# Designing a minibinder against an Acinetobacter MerR-type protein

A surface that mixes arginines with small polar groups and exposed hydrocarbon poses a chemical problem: a binder has to cover greasy atoms without stranding charged ones away from water. The site studied here was such a surface, on an HTH merR-type domain-containing protein from Acinetobacter, possibly one domain of a longer chain. All structures and binding outcomes below were computed, and none was measured.

Target sequence: MNEITISTLVRQTGLTSSALRYYERMGLIRSIGRKGLQRVFSEQVLEQLALIELGKKAGFSIAEIKAMLGRPDSQVDKLKLEEKAQELEQKIRELESLRKMLNHATQCSFVNPLECPKFKRIMVLSKAGSVLITKD

Starting minibinder, 87 residues: SDVSNLPVYASSPEVKKAVLKFIEKYKDQIKIEPAKNGNPNEYRVKIGGKEFIFTRKGDDYKLDIDGKEYDISEDDAEDLINAIKLQ

Predicted structure:
């Protein structure tokens, strides 16, 4: 089982054919030939796709993922991982702040939380306040 | 469907769109057929009484629909074959 057609790869990974073709155009994966009319990939492509999807979930750009896939033993990979972990920690703190704001809004006596003075004050003092104001 | 009315100069996306509509309309009448002489670069299927023959020669893909031949892209050929197999 050294070859996987693009249709089998779609079925096994749940990725669209468009996503797979995009990754190939970007140089993240490479077909190894054709079986009849369909492109085929090596079985190793499954591991490569898992790493690509994980890197995207962690917030790496496609360019960053490509660089890491091309240099599996690089010191650069560890520094990039540490930077991303710090970014994720900051996002966790932001999400926790938003969760606390929403919890407070559910405890407010106003039917519409946007009319709650305490909730409005929290929105103005947080990084999310400008986004909420512009969406209003 | 638009398959019967496709002009000979139809683009690959136009061919794909028409054939996908035809597949959906006749999804209960799909019969995959063996390649002529076992040609590995040929995919042959009968849909709603029409013969669809996909071929590859090098990087060139073609779709023949009841004797009318169209140029199609690799991506569009793959999408059509996948759609046929999923029925």
């Amino acid at each position: 089982m050294n070859e996987i057609t693009i249709s089998t790869l779609v079925r096994q990974t749940g990725l669209t054919s468009s996503a797979l073709r995009y990754y190939e155009r970007m140089g993240l994966i490479r077909s190894i030939g054709r079986k009849g009319l369909q492109r085929v990939f090596s079985e190793q492509v499954l591991e490569q796709l898992a790493l690509i999807e994980l890197g995207k979930k962690a917030g790496f750009s496609i360019a960053e993922i490509k660089a890491m896939l091309g240099r599996p033993d690089s010191q650069v990979d560890k520094l990039k991982l540490e930077e991303k972990a710090q970014e994720l920690e900051q996002k966790i703190r932001e999400l926790e702040s938003l969760r606390k704001m929403l919890n407070h809004a559910t405890q407010c006596s106003f039917v519409n939380p946007l009319e709650c003075p305490k909730f409005k004050r929290i929105m103005v003092l947080s990084k999310a306040g400008s986004v909420l104001i512009t969406k209003d | 469907s638009d398959v019967s009315n496709l002009p000979v100069y139809a683009s690959s996306p136009e061919v794909k769109k028409a054939v996908l509509k035809f597949i959906e309309k006749y999804k209960d009448q799909i019969k995959i057929e063996p390649a002529k002489n076992g040609n590995p670069n040929e995919y042959r299927v009968k849909i709603g009484g029409k013969e669809f023959i996909f071929t590859r020669k090098g990087d060139d893909y073609k779709l023949d629909i009841d004797g009318k031949e169209y140029d199609i892209s690799e991506d569009d050929a793959e999408d059509l074959i996948n759609a046929i197999k999923l029925q």

Each candidate carried one replacement in the binder and was compared with the baseline, the best design up to that point. The starting design had no reliably predicted position on the target.

## 1. N82I

The first candidate put isoleucine in place of N82, in the binder's second helix. Without a dependable starting complex, the asparagine had no assignable contacts. The predicted interaction with the target benefited, and N82I entered the baseline.

I82 packed against target I6, S7 and V10. Its branched hydrocarbon probably gave the helix a hydrophobic anchor that a polar amide could not supply.

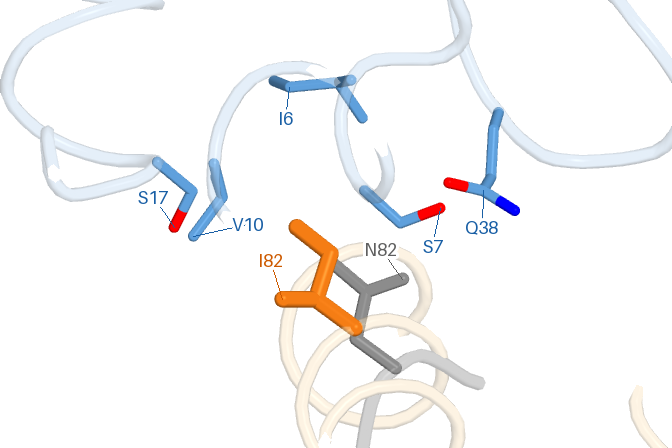
N82I near target I6, S7 and V10, with the old side chain in gray, the new one in orange and target residues in blue. The close-ups each come from a single predicted structure, whose polar contacts are dashed; the text follows the consensus of the predictions, so the two can differ.

## 2. K85Y

Binder K85, about a helical turn further along, only grazed target S7 and Q38 before it was changed to tyrosine. The variant was predicted to bind more strongly than the baseline and was carried forward.

Y85 rested against target S7 and R11. An aromatic ring offers a broad packing face, and removing a positive charge near an arginine may also have helped.

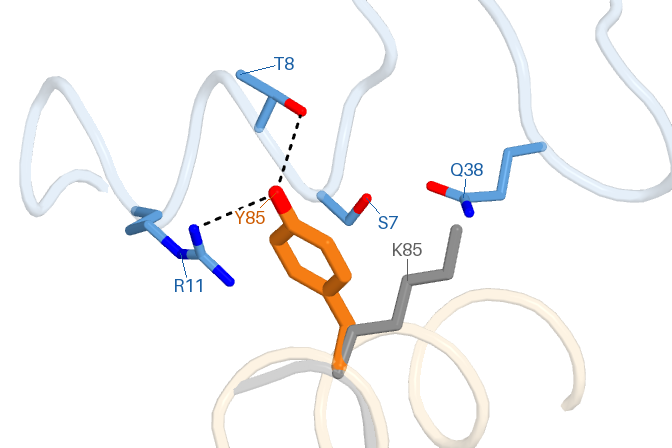
K85Y with target S7, T8, R11 and Q38.

## 3. D75H

Histidine replaced binder D75, a second-helix residue that lay against target R21 and formed salt bridges with R21 and R39. Binding was expected to be about on par with the baseline, so aspartate stayed.

H75 still packed on R21 but made no salt bridges, and binder E78 lost its packing and backbone hydrogen bond with target R39. The charge at 75 appeared dispensable, perhaps because neighboring binder carboxylates still served these arginines.

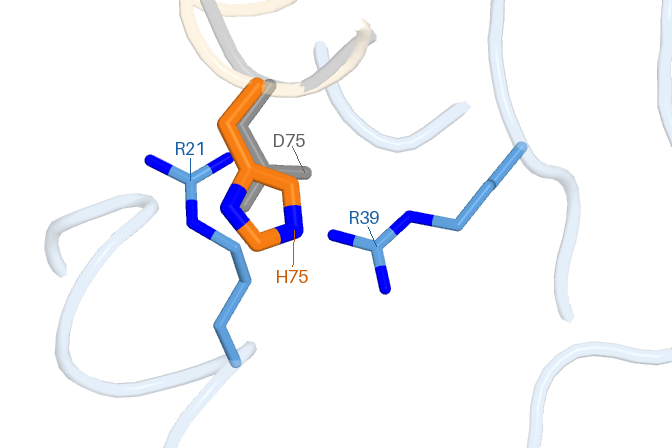
D75H beside target R21 and R39.

## 4. L86V

Near the end of the second helix, binder L86 leaned on target R11. With valine there, the complex was predicted to form less readily, and the baseline kept leucine.

V86 made only marginal contact with R11. The shorter side chain probably fell short of the arginine, and valine's branching close to the backbone is also less comfortable in a helix.

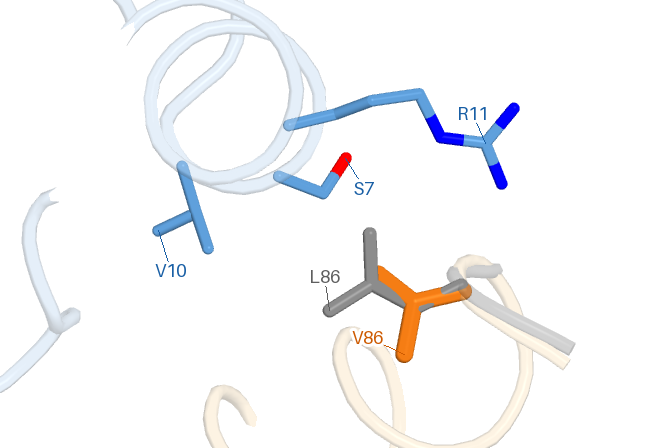
L86V with target S7, V10 and R11.

## 5. D79S

Binder D79, also in the second helix, hydrogen-bonded to target S17 and formed a salt bridge with R21. In a word, the prediction for serine at this position was worse, and the replacement was dropped.

S79 hydrogen-bonded to R21, but the salt bridge and the link to S17 were gone. A neutral hydroxyl was apparently an incomplete substitute for a carboxylate that could engage both partners.

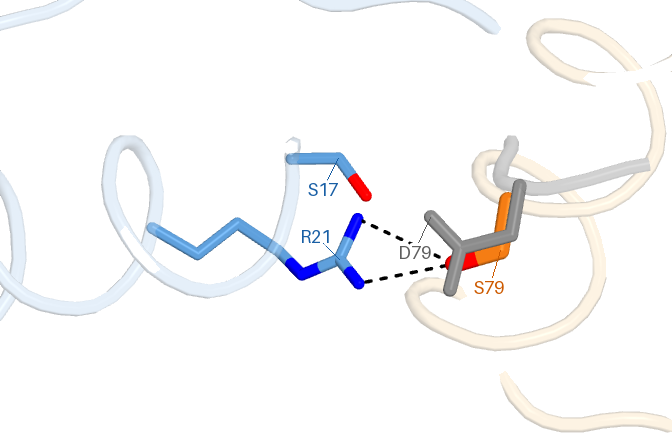
D79S beside target S17 and R21.

## 6. E78L

This candidate placed leucine at binder E78. From the second helix, the glutamate packed against target I6, Q38 and R39, formed salt bridges with R21 and R39, and hydrogen-bonded to the R39 backbone. The model suggested that E78L severely hindered recognition of the target, and it was set aside.

No trustworthy bound arrangement emerged. Leucine could offer hydrocarbon for packing, but it had no means of pairing with arginines or a backbone amide, which likely explained the loss.

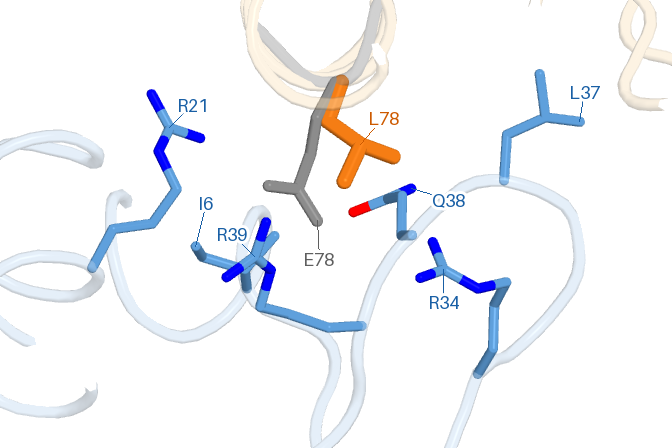
E78L, laid onto the earlier design's pose, among target I6, R21, Q38 and R39.

## 7. E74Y

Binder E74, a turn earlier in the same helix, formed a salt bridge with target R34 and was exchanged for tyrosine. The predicted interaction suffered badly, so the baseline was unchanged.

Y74 packed on target R34 and R39 and hydrogen-bonded to the R39 backbone. These new contacts evidently did not compensate, which suggested that a negative charge facing R34 was worth more than added surface.

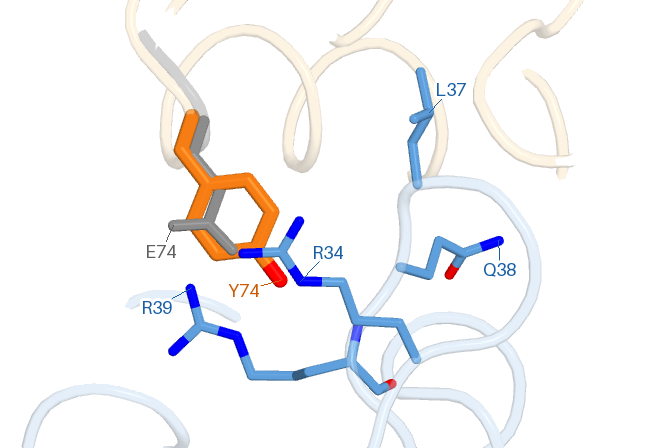
E74Y with target R34, L37, Q38 and R39.

## 8. L86N

Binder L86, still packed against target R11, was next replaced by asparagine. This variant was computed to bind more strongly than the baseline and took its place.

N86 packed on target S7 and hydrogen-bonded to the S7 backbone and to R11. Elsewhere, binder Y85 moved from target S7 to Q38, binder Y43 gained contact with L37, and binder R56 left R34. A compact amide probably suited this polar edge better than leucine or valine, though the wider shift may have contributed.

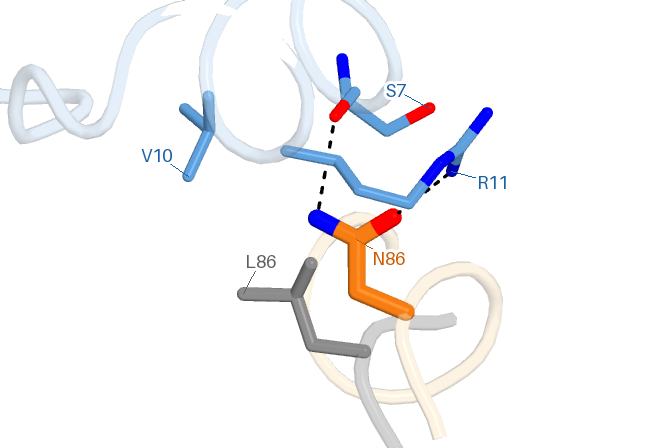
L86N near target S7, V10 and R11.

## 9. N86R

Arginine was then substituted for binder N86, which had packed on target S7 and hydrogen-bonded to its backbone and to R11. Far weaker binding was expected of this candidate, and asparagine was retained.

R86 lost those contacts and only brushed target V10. Polarity alone was therefore unlikely to be the requirement: a long, positive side chain would fit differently and could be repelled by R11.

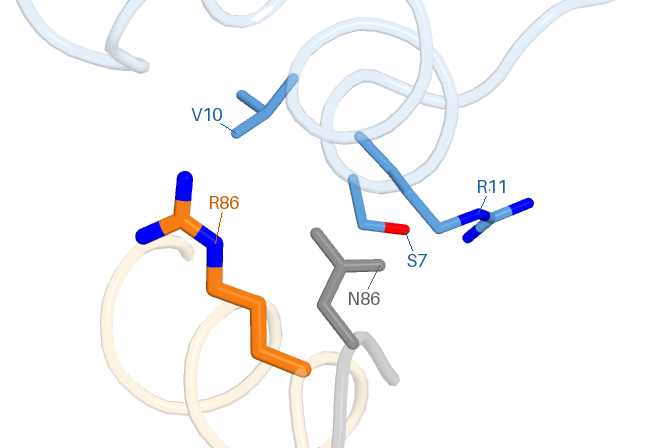
N86R near target S7, V10 and R11.

## 10. D28N

Binder D28 sat in a loop with no persistent contact with the target. Changed to asparagine, it gave a complex predicted to form about as readily as before, and the replacement was not adopted.

N28 likewise stayed clear of the target. Removing a negative charge away from the interface seemed to matter little.

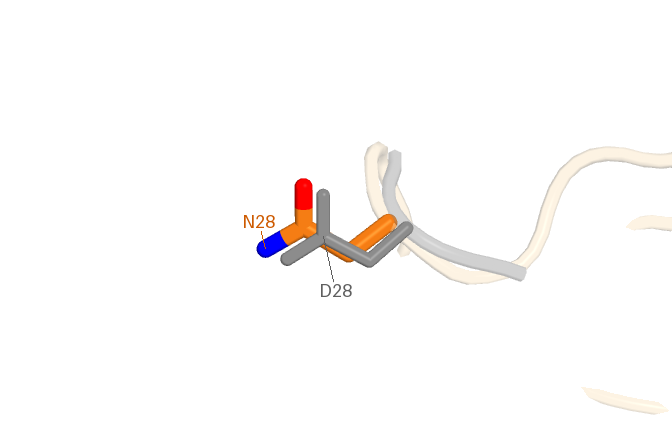
D28N, with no target residue close enough to be drawn.

## 11. E78Q

Glutamine replaced binder E78, which packed on target I6, Q38 and R39, paired with the charges of R21 and R39, and bonded to the R39 backbone. The predicted result could be summed up as worse, and glutamate remained.

Q78 packed on R39 and hydrogen-bonded to the backbone of target L37 and R39, but formed no salt bridges. Binder D75 lost its bridge to R39, while binder R56 and Y61 picked up target R34. Because glutamine has nearly the shape of glutamate, the decline pointed to charge. Its hydrogen bonding may explain why it still docked where leucine had not.

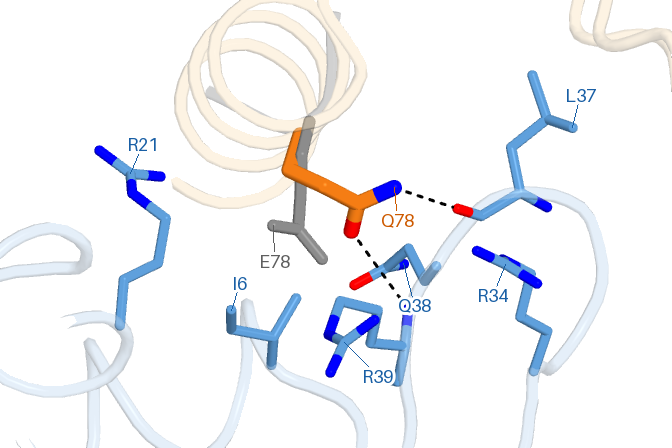
E78Q among target R21, L37, Q38 and R39.

## 12. E78L

Leucine was tried at binder position 78 again, now on the baseline containing N86, where the glutamate had the same contacts with target I6, R21, Q38 and R39. Modelling indicated that recognition was greatly hindered, and the candidate was discarded.

Once more the binder could not be placed with confidence. The gain from N86 apparently could not offset the missing carboxylate.

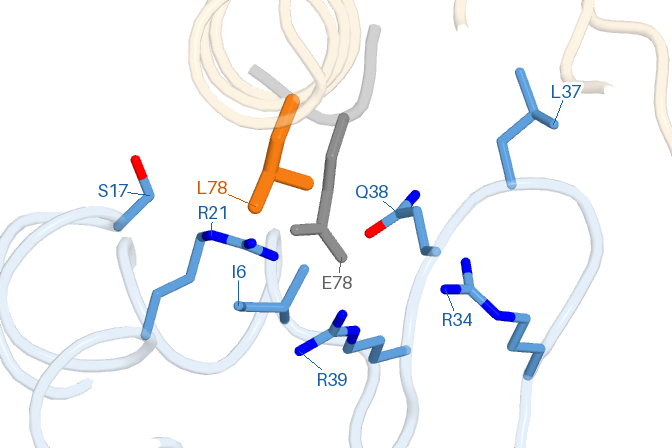
E78L with target I6, R21, Q38 and R39.

## 13. D79Y

Tyrosine took the place of binder D79, the hydrogen-bond partner of target S17 and a salt-bridge partner of R21. The computed interaction suffered heavily, and D79 was kept.

Y79 scarcely reached S17. Binder E74 gained packing and a salt bridge with target R21, and Y85 returned to S7. However, binder D75 lost its bridge to R39, and E78 lost its Q38 packing and R39 backbone bond. Both serine and tyrosine removed the charge, and the ring's bulk probably did further harm by disturbing its neighbors.

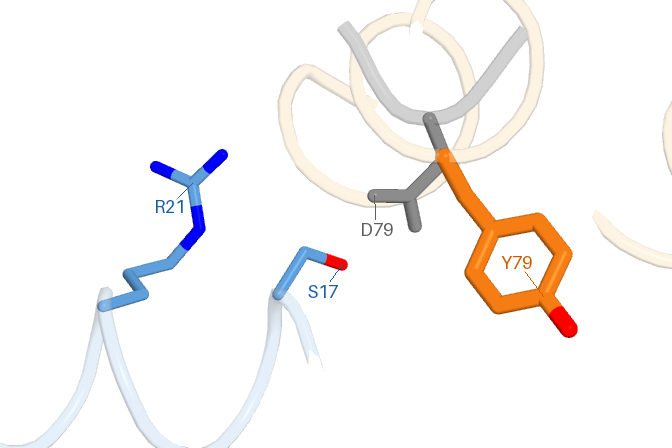
D79Y beside target S17 and R21.

## 14. I82Q

Binder I82, nestled against target I6, S7 and V10, was changed to glutamine. The variant was predicted to bind much less strongly than the baseline, which kept isoleucine.

No reliable complex was obtained, just as with asparagine here in the starting design. Both amides are costly to bury against hydrocarbon, supporting the inference that this position needed a nonpolar side chain.

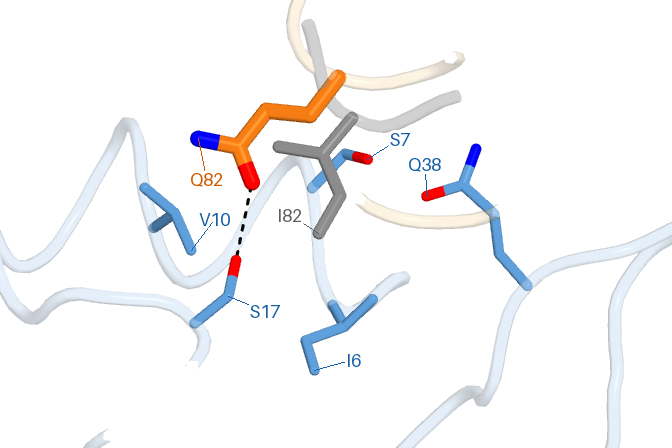
I82Q near target I6, S7 and V10.

## 15. Y43L

In the binder's second strand, Y43 lay against G36 and L37 of a target loop. With leucine in its place, stronger binding was expected, and this candidate became the baseline.

L43 packed on L37 alone. Binder R56 came to rest on target R34, and binder Y61 hydrogen-bonded to it. Meanwhile, binder D75 lost its bridge to R39, and E78 lost its Q38 packing and R39 backbone bond. The smaller side chain may have let the sheet settle closer, but this mix of gains and losses did not clearly explain the result.

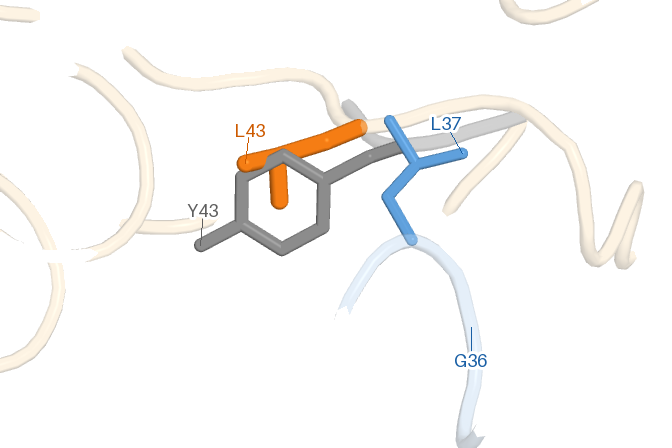
Y43L against target G36 and L37.

## 16. D66N

Asparagine replaced D66, a binder loop residue with no lasting hold on the target. The model suggested that recognition was essentially unaffected, and the baseline stood.

N66 made no steady contact either. As at position 28, the charge probably lay too far from the interface to count.

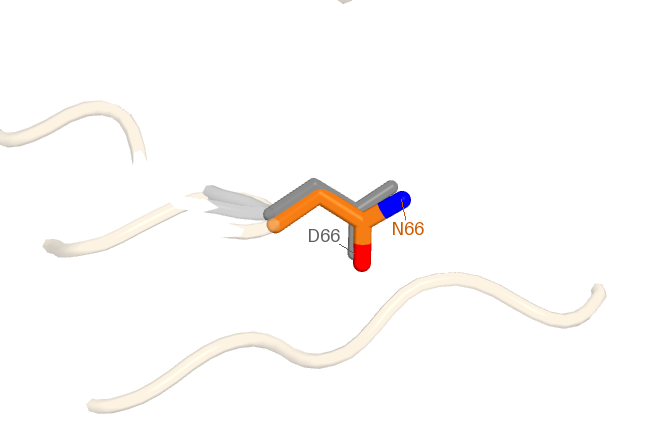
D66N, with no target residue near enough to be drawn.

## The resulting design

The best design was candidate 15, carrying Y43L+N82I+K85Y+L86N. It was predicted to bind far better than the start, with a confidently modelled interface.

Final sequence: SDVSNLPVYASSPEVKKAVLKFIEKYKDQIKIEPAKNGNPNELRVKIGGKEFIFTRKGDDYKLDIDGKEYDISEDDAEDLIIAIYNQ

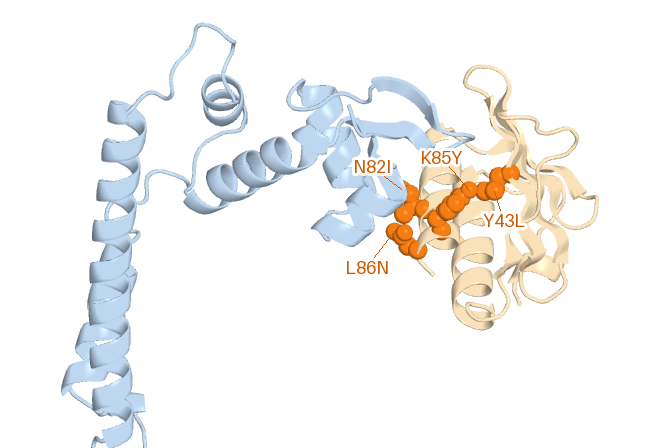
The whole final complex, with the target in pale blue, the binder in pale orange and side chains that differ from the start as orange spheres.

## What this target wants from a binder

The predictions favored a helix with a hydrophobic anchor beside a group of acids. Binder I82 covered target I6, S7 and V10, while I81, never varied, packed on L37 and Q38. Binder E74 paired with target R34, E78 with R21 and R39, and D79 with R21 and S17. Every replacement of these acids lowered predicted binding, whereas D75 tolerated histidine.

At the helix end, the predictions preferred tyrosine at binder 85, finally resting on target Q38, and a compact amide at 86, bonded to the S7 backbone. On the sheet, they preferred leucine to tyrosine at binder 43, against target L37.

The predictions argued against polar amides at binder 82, valine or arginine at 86, and trading the carboxylates at 74, 78 or 79 for neutral side chains, even ones that made new contacts.